Minibinder design against a GXWXG protein from Atheliaceae

The chosen site on the GXWXG protein from Atheliaceae mixes oily methionine, leucine, proline and phenylalanine side chains with polar and acidic neighbors. A binder has to cover the oily parts without cutting polar groups off from water and leaving them unpaired. All structures and binding effects described here are model predictions, so experiments might show something different.

Target sequence: MSSPEQEFLNLLSKLDKSEAVSTETVGSVYEKLESITDPAFLTKGTGRWRGHSLSYDHPGHQMLVSMKWAGKVFHSKDDVDPVMQFDEDGKWVLNETLGHAQLREMVWNGKNTLAMIYDSFPVIDYFRSVNSDTVMGVMDNKTLRDAGPYYFYLTRA

Starting binder sequence: DELIDAFNAFSDAVQKGRLSPEEGEEAFEELFGMILEEYEEIVREVGPSPKLREALEALRNADYRNEPIEFFFLFLKFMAILNKLRKLR

Predicted complex (target, then binder):
């Protein structure tokens, strides 16, 4: 009987070995994870979380790789920098075009959890906890639904 | 991969003010040429796609300076359709 955390780690192990992992398999792991309801889970400390793509077949994956996506910074419930990029010196710089976001509790697939809503366009990320230092996210972009959901994870930086 | 890198380099240069209006138009023509080449290649291999053609035309007419978020998502939509068709090859 594998815990949801262990199933997440098994998923990462397959990806490290370059084994194919379907979006359905990634989603089944996501759905077993615990909800997050307290924004402090994300905002405490530095609020900095390194980003990692899971949906390799989604156009968002290659886009974020090309952009050198570093992660997200959760300053407060109302002040989130969702697309930080590495500069030449390895420092994190906000992508000003995609702008800022905020956190609210929202229902996704019948479960309430902490979500991040972009200020300027119709994209919402929904988070579930793997452990105290790791979360999975799913991005729902209503203009790209034909591409399917985009999954990622964040690790406390 | 190469097309995505070109798109991001172009968008970054425009948004950071590194291109004059003339340089921007020239760079956009180069980028669109790359987009069109990928379009023509996939249509040659798997046949016409009305959805991909519609996405291509939206990109041709994109206001990359004044509507950068729209431009970004028009490109992602084109790539989503293109990648789906590439799996049919």
């Amino acid at each position: 009987m594998s815990s949801p955390e262990q199933e997440f780690l098994n998923l990462l192990s397959k990806l490290d070995k370059s084994e194919a992992v379907s979006t359905e398999t990634v989603g089944s792991v996501y759905e077993k994870l615990e909800s997050i309801t307290d924004p402090a889970f994300l905002t405490k400390g530095t609020g900095r979380w390194r980003g990692h793509s899971l949906s390799y077949d989604h156009p968002g994956h290659q886009m974020l790789v090309s952009m050198k996506w570093a992660g997200k910074v959760f300053h407060s419930k109302d002040d989130v920098d969702p697309v930080m990029q590495f500069d030449e010196d390895g420092k994190w710089v906000l992508n000003e075009t995609l702008g800022h976001a905020q956190l609210r509790e929202m229902v996704w697939n019948g479960k309430n959890t902490l979500a991040m809503i972009y200020d300027s366009f119709p994209v919402i990320d929904y988070f579930r906890s793997v452990n105290s230092d790791t979360v999975m996210g799913v991005m729902d972009n209503k203009t790209l639904r034909d591409a399917g959901p985009y999954y990622f994870y964040l690790t406390r930086a | 991969d190469e097309l995505i890198d070109a798109f991001n380099a172009f968008s970054d240069a425009v948004q950071k003010g590194r291109l004059s209006p003339e340089e921007g138009e020239e760079a956009f023509e180069e980028l669109f040429g790359m987009i069109l080449e990928e379009y023509e290649e996939i249509v040659r291999e798997v046949g016409p796609s009305p959805k991909l053609r519609e996405a291509l035309e939206a990109l041709r007419n994109a206001d990359y300076r004044n509507e950068p978020i729209e431009f970004f998502f028009l490109f992602l939509k084109f790539m989503a359709i293109l990648n789906k068709l590439r799996k049919l090859r």

The binder, 89 residues long, meets the site with helices 1 and 4. Mutated residues always belong to the binder, and the residues they touch to the target. Each mutant is made from and compared with the best design so far, and its mutations are dropped unless stated otherwise.

The first mutant has histidine in place of Gln15, which grazes target Thr97, and isoleucine in place of Leu76, which rests on Pro59, Met63 and Leu144. It ranks worse. His15 gains hydrogen bonds to Thr97 and Ile76 keeps leucine's partners, so the contacts do not explain the decline.

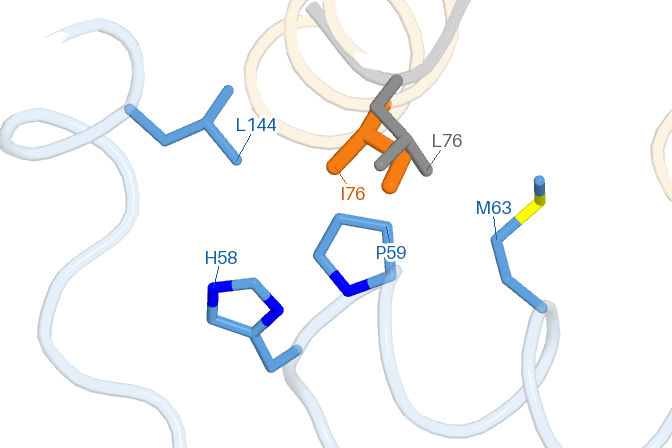
Isoleucine in place of Leu76 near target Pro59, Met63 and Leu144, with the old side chain gray, the new one orange and target residues blue. The close-ups each come from a single predicted structure, whose polar contacts are dashed; the discussion ignores those that don't recur across predictions.

Next come isoleucine in place of Phe72, valine in place of Ala80 and leucine in place of Lys84. Phe72 covers target Met63, Met67 and Leu98, Ala80 meets Pro59, and Lys84 brushes Asp146. The ranking is essentially unchanged. Ile72 loses the methionines and Leu84 has no lasting contact, while Val80 adds Ala147, so losses and gains may cancel.

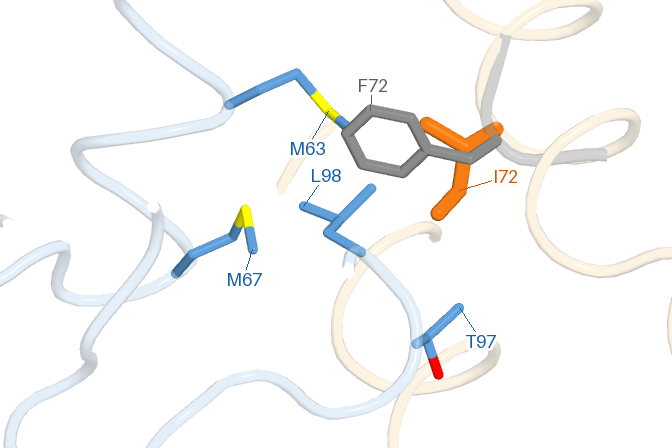
Isoleucine in place of Phe72, with target Met63, Met67, Thr97 and Leu98.

Alanine in place of Ile69, which touches target Thr97 and Phe121, is paired with methionine in place of Asn83, which hardly reaches Pro59. The calculation favors this mutant, and it becomes the best design so far. Ala69 retains Phe121, Met83 lies against Pro59, and binder Gln15 now hydrogen-bonds to the Thr97 backbone. Less bulk at 69 may let the helices settle, or methionine may suit the nonpolar proline ring better than an amide does.

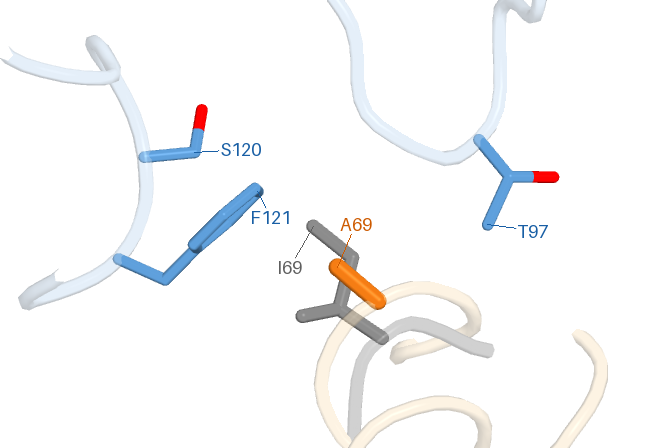
Alanine in place of Ile69, with target Thr97, Ser120 and Phe121.

With both carried forward, the next mutant takes leucine in place of Phe7, a neighbor of target Met63, and tyrosine in place of Phe73, which now spans Leu98, Phe121 and Val123. It ranks far worse. Leu7 still meets Met63, but Tyr73 holds only Phe121. The hydroxyl may be awkward in this nonpolar patch, although the smaller residue at 7 could also be responsible.

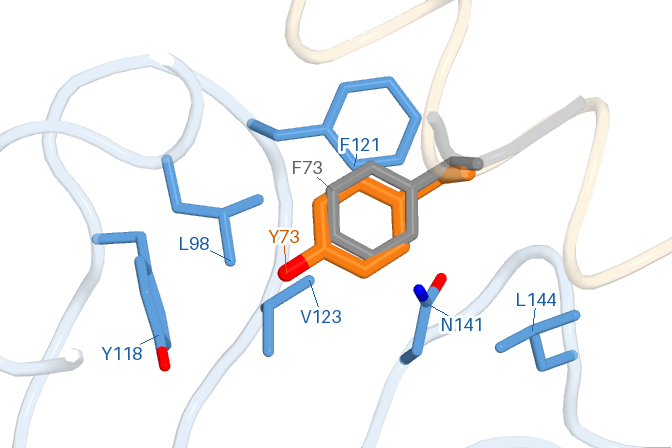
Tyrosine in place of Phe73, with target Leu98, Phe121, Val123 and Asn141.

Another mutant puts leucine in place of Phe73 and phenylalanine in place of Leu76, the residues covering the target's Phe121 patch and its Pro59, Met63 and Leu144 cluster. These mutations are predicted to destabilize the complex greatly. Leu73 loses Leu98 and Val123. Phe76 extends to His58, Gly60 and Met139, but binder Ala80 leaves Pro59, suggesting that the larger ring pries the helix away.

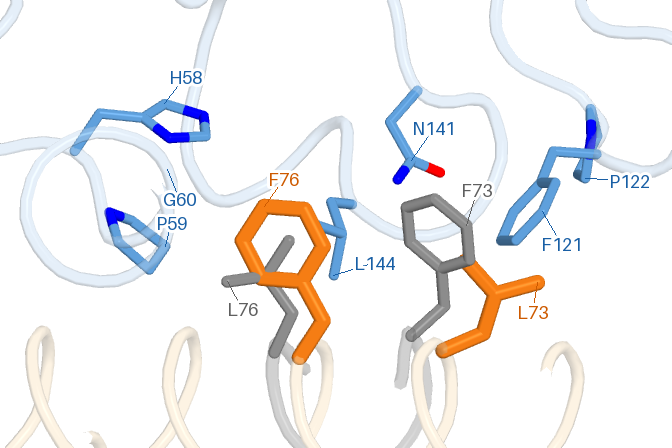
Phenylalanine in place of Leu76 and leucine in place of Phe73, with target Pro59, Gly60, Phe121 and Leu144.

Asparagine in place of Gln15 comes with tyrosine in place of Ala80. Gln15 touches target Glu96 and hydrogen-bonds to both the side chain and backbone of Thr97, while Ala80 sits on Pro59. The calculation disfavors the pair. The shorter Asn15 keeps only the side-chain bond. Tyr80 adds Asp146 and Ala147, but may be too bulky for a spot that alanine fits.

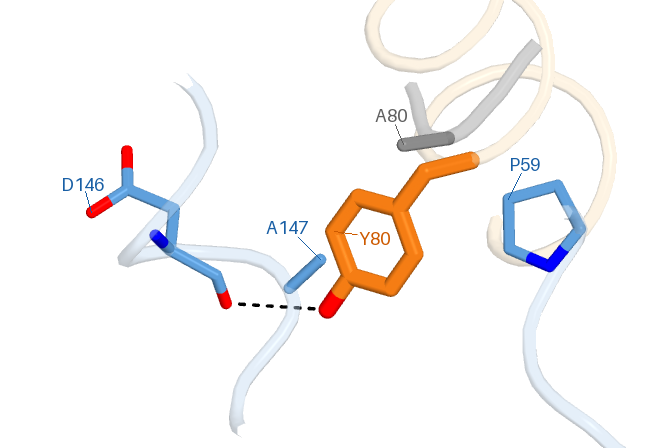
Tyrosine in place of Ala80, with target Pro59, Asp146 and Ala147.

Glutamine in place of Leu76 and threonine in place of Ala80 alter neighbors that both rest on target Pro59. The result ranks far worse. Gln76 keeps leucine's partners, while Thr80 trades Pro59 for Ala147. Burying an amide among nonpolar side chains probably costs water contacts that nothing repays.

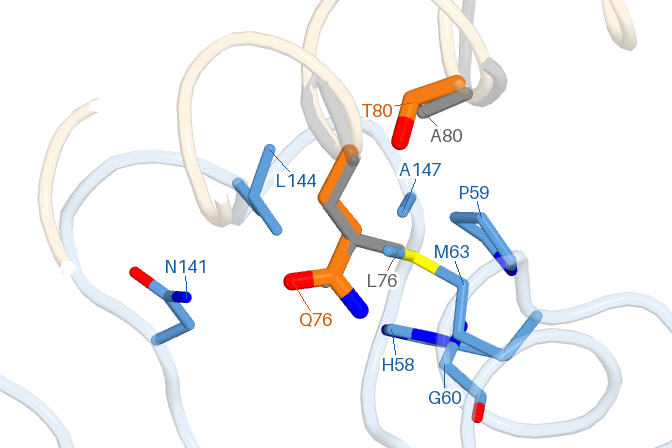
Glutamine in place of Leu76 and threonine in place of Ala80, with target Pro59, Met63, Leu144 and Ala147.

The next mutations are asparagine in place of Ala69, beside target Phe121, and tryptophan in place of Met83, on Pro59. They are strongly disfavored by the calculation. Asn69 still touches Phe121 and Trp83 spreads onto Asp57 and Ala147, but binder Leu76 and Ala80 both lose Pro59. The large indole may act as a wedge.

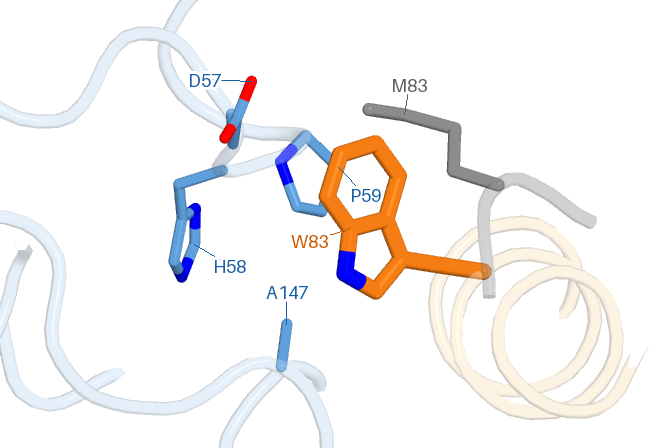
Tryptophan in place of Met83, with target Asp57, Pro59 and Ala147.

Serine in place of Asp1, which has no stable contact, accompanies serine in place of Ala69, next to target Phe121. The ranking hardly moves. Ser1 only skims Gln62 and Ser69 keeps Phe121, suggesting that position 69 accepts a hydroxyl on a small side chain.

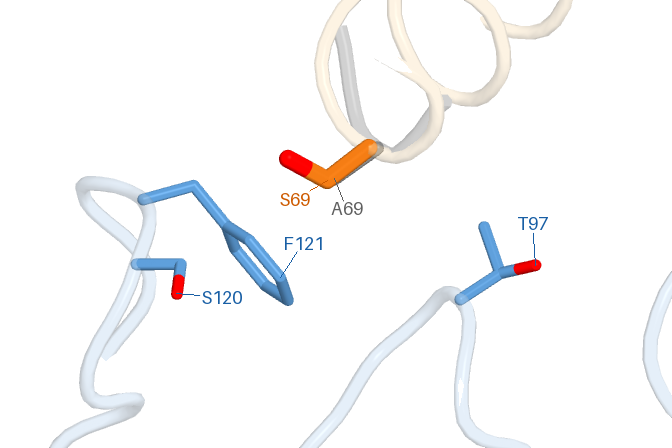
Serine in place of Ala69, with target Thr97, Ser120 and Phe121.

A triple mutant has glutamine in place of Asn8, glutamate in place of Lys51 and valine in place of Phe73. Asn8 hydrogen-bonds to target Ser66 and the Met63 backbone, Lys51 forms a salt bridge with Asp146, and Phe73 covers Leu98, Phe121 and Val123. It ranks worse. Gln8 loses the hydrogen bonds, Glu51 brings negative charge near Asp146, and Val73 gives up Leu98 and Val123 while gaining Thr143. Any of these could contribute.

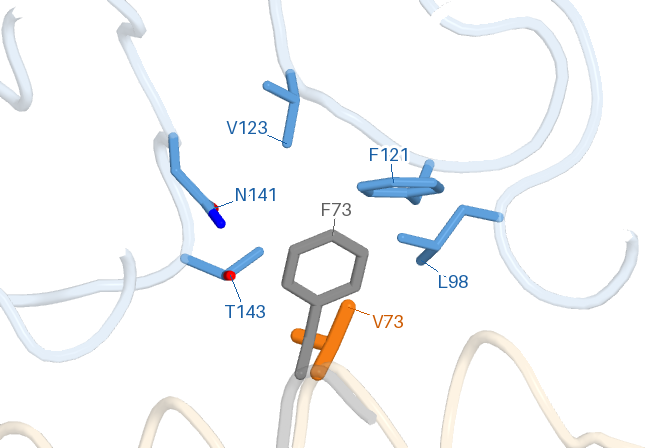
Valine in place of Phe73, with target Leu98, Phe121, Val123 and Thr143.

Histidine in place of Asn8, the hydrogen-bond partner of target Met63 and Ser66, is combined with tyrosine in place of Phe73 on the Phe121 patch. This mutant is predicted to destabilize the complex. His8 keeps the bond to Met63 but not to Ser66. Tyr73 this time retains all of phenylalanine's partners and adds Asn141, so any penalty at 73 may come from burying the hydroxyl.

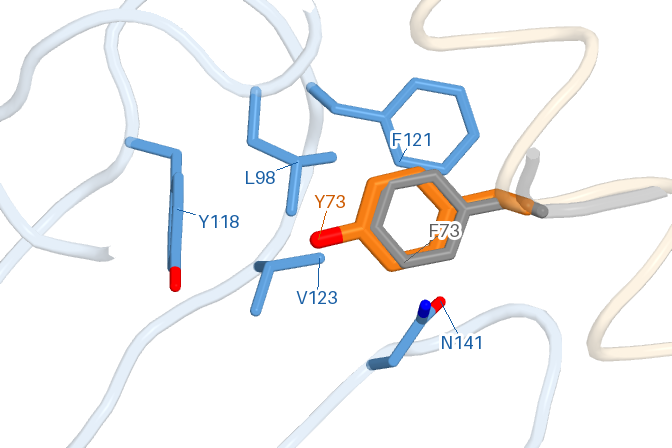
Tyrosine in place of Phe73, with target Leu98, Tyr118, Phe121, Val123 and Asn141.

Aspartate in place of Asn8 and histidine in place of Leu76 change a hydrogen-bonding residue and a nonpolar one, both touching target Met63. The mutant ranks worse. The binder shifts: Asp8 has no lasting contact, His76 leaves Pro59 and Leu144 and bonds to Gln62, and binder Ile4 and Asp5 lose their partners. Aspartate cannot donate a hydrogen bond as asparagine does, which may help loosen helix 1.

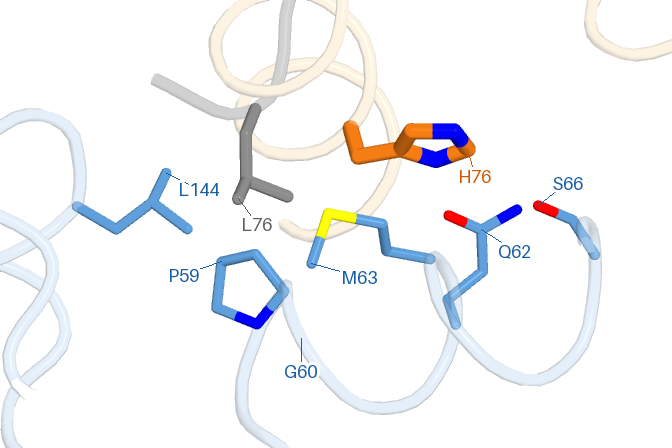
Histidine in place of Leu76, with target Pro59, Gln62, Met63 and Leu144.

Glutamate in place of Gln15, which bonds to target Thr97, is tried with alanine in place of Phe72, which covers Met63, Met67 and Leu98. The calculation disfavors them. Glu15 bonds to the backbone of Glu96 and Thr97, but Ala72 has no steady partner, probably leaving that oily surface uncovered.

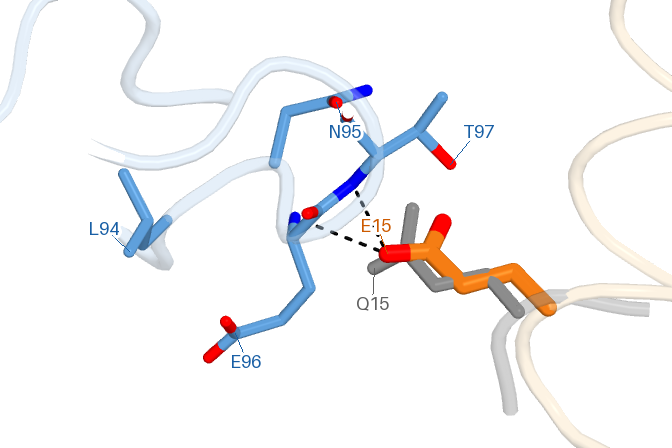
Glutamate in place of Gln15, with target Asn95, Glu96 and Thr97.

Phenylalanine in place of Tyr39, which makes no regular target contact, joins asparagine in place of Met83, on target Pro59. This mutant ranks far worse. Its position on the target cannot be modelled reliably, so no contacts explain the result. Losing methionine's cover of Pro59 could matter, as could an effect of Phe39 on the binder's fold.

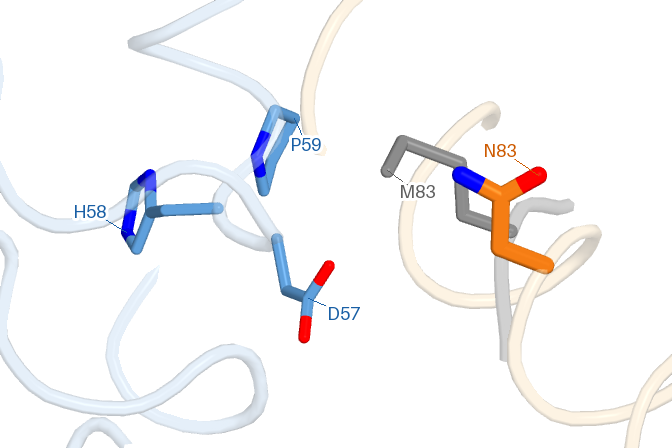
Asparagine in place of Met83, with target Asp57, His58 and Pro59.

Asparagine in place of Gln15, at target Glu96 and Thr97, returns with valine in place of Leu76, at Pro59, Met63 and Leu144. The calculation shows no real preference. Asn15 bonds to Thr97, Val76 keeps leucine's partners, and binder Lys87 regains a salt bridge with target Asp57. A smaller nonpolar residue seems tolerable at 76, and suspicion for the earlier Asn15 mutant shifts toward Tyr80.

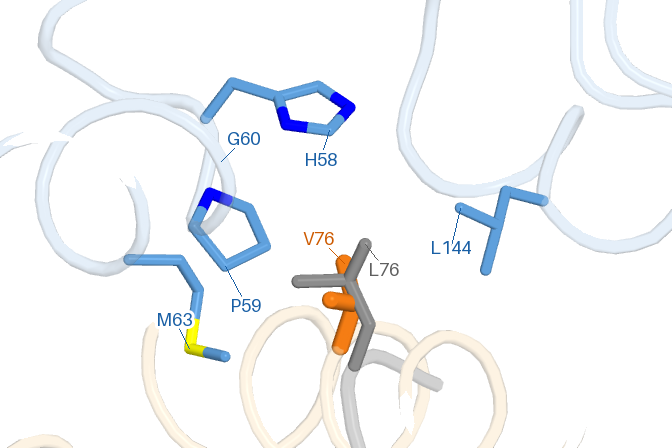
Valine in place of Leu76, with target Pro59, Met63 and Leu144.

The next mutant has valine in place of Ile4, leucine in place of Ser11 and arginine in place of Met79. Ile4 lies on target Gln62 and Met63, while Ser11 only brushes Thr97 and Met79 Pro59. These mutations are predicted to stabilize the complex, and all carry forward in the best design so far. Val4 keeps both partners, Leu11 settles on Thr97, and Arg79 hydrogen-bonds to Gln62. Turning marginal contacts into firm ones plausibly helps, though no single mutation can be credited.

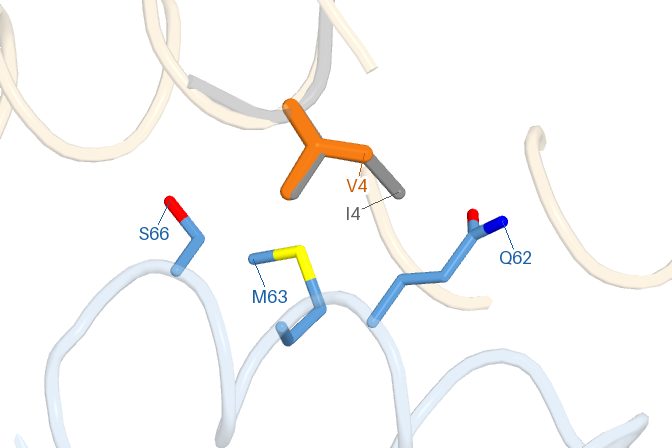
Valine in place of Ile4, with target Gln62, Met63 and Ser66.

Tryptophan in place of Phe7, aspartate in place of Ala69 and methionine in place of Phe75 follow. Both phenylalanines press on target Met63, and Ala69 on Phe121. The mutant ranks far worse. Trp7 stays on Met63, but Met75 scarcely reaches it and Asp69 loses Phe121. Poorer cover of the methionine and a charge near an aromatic ring are both plausible costs.

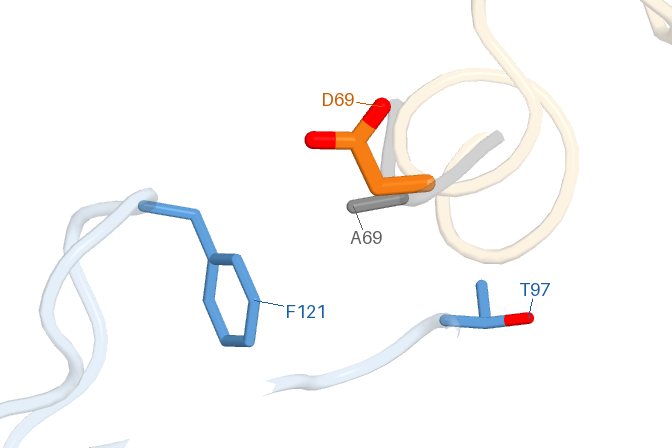
Aspartate in place of Ala69, with target Thr97 and Phe121.

Asparagine in place of Asp1, which skims target Gln62, is paired with leucine in place of Phe72, on Met63, Met67 and Leu98. The pair ranks better and is kept. Asn1 remains marginal, and Leu72 holds all of the ring's partners, unlike isoleucine or alanine. Binder Leu11 loses Thr97 and Asn8 its bond to Met63, so the contacts do not explain the gain. Leucine may fit more comfortably, or removing a negative charge may help.

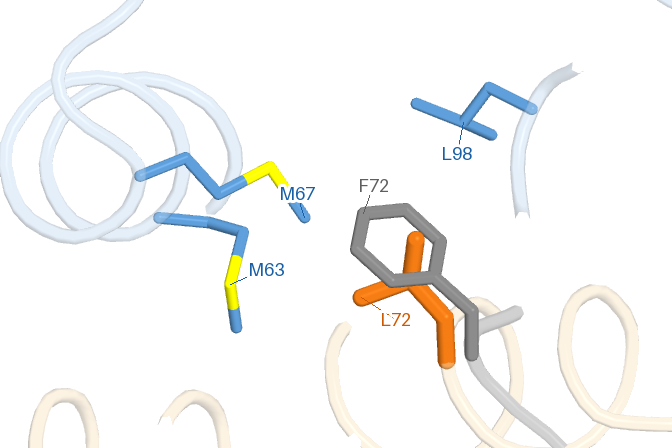
Leucine in place of Phe72, with target Met63, Met67 and Leu98.

This mutant is the best overall and ranks far better than the starting design, with a confidently predicted interface. It carries Asn1, Val4, Leu11, Ala69, Leu72, Arg79 and Met83.

Final binder sequence: NELVDAFNAFLDAVQKGRLSPEEGEEAFEELFGMILEEYEEIVREVGPSPKLREALEALRNADYRNEPAEFLFLFLKFRAILMKLRKLR

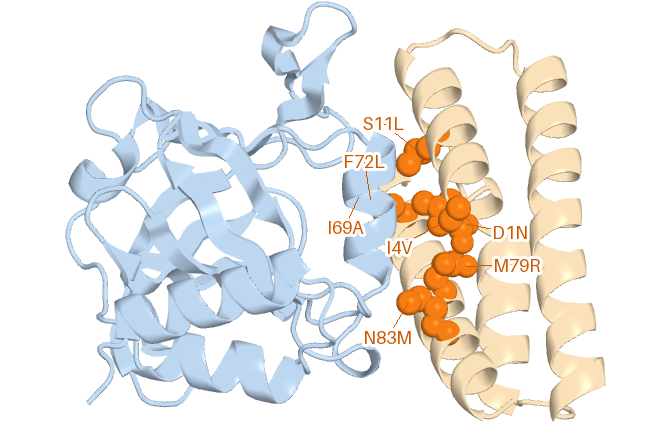
The final complex, with the target pale blue, the binder pale orange and side chains that differ from the start as orange spheres.

The predictions favor a nonpolar core of well-matched sizes. Binder Val4, Phe7, Leu72, Phe75 and Leu76 surround target Met63, and Phe73 covers Leu98, Phe121 and Val123. Target Pro59 suits leucine or valine at 76, a small nonpolar residue at 80 and methionine at 83, while position 69 suits alanine or serine. Around this core, the favored design has binder Asp5 and Asn8 bonding to target Ser66, Gln15 to Thr97, Arg79 to Gln62 and Lys84 to the Asp146 backbone, with Lys87 pairing with Asp57.

Because the mutations come in groups, the cautions are inferences. The calculation disfavors mutants that replace Phe7, Asn8 or Phe73, cut position 72 down to alanine, put polar residues at 76 or 80, or put aromatic rings at 76, 80 or 83. Asparagine or aspartate at 69 and negative charge near target Asp146 also look best avoided.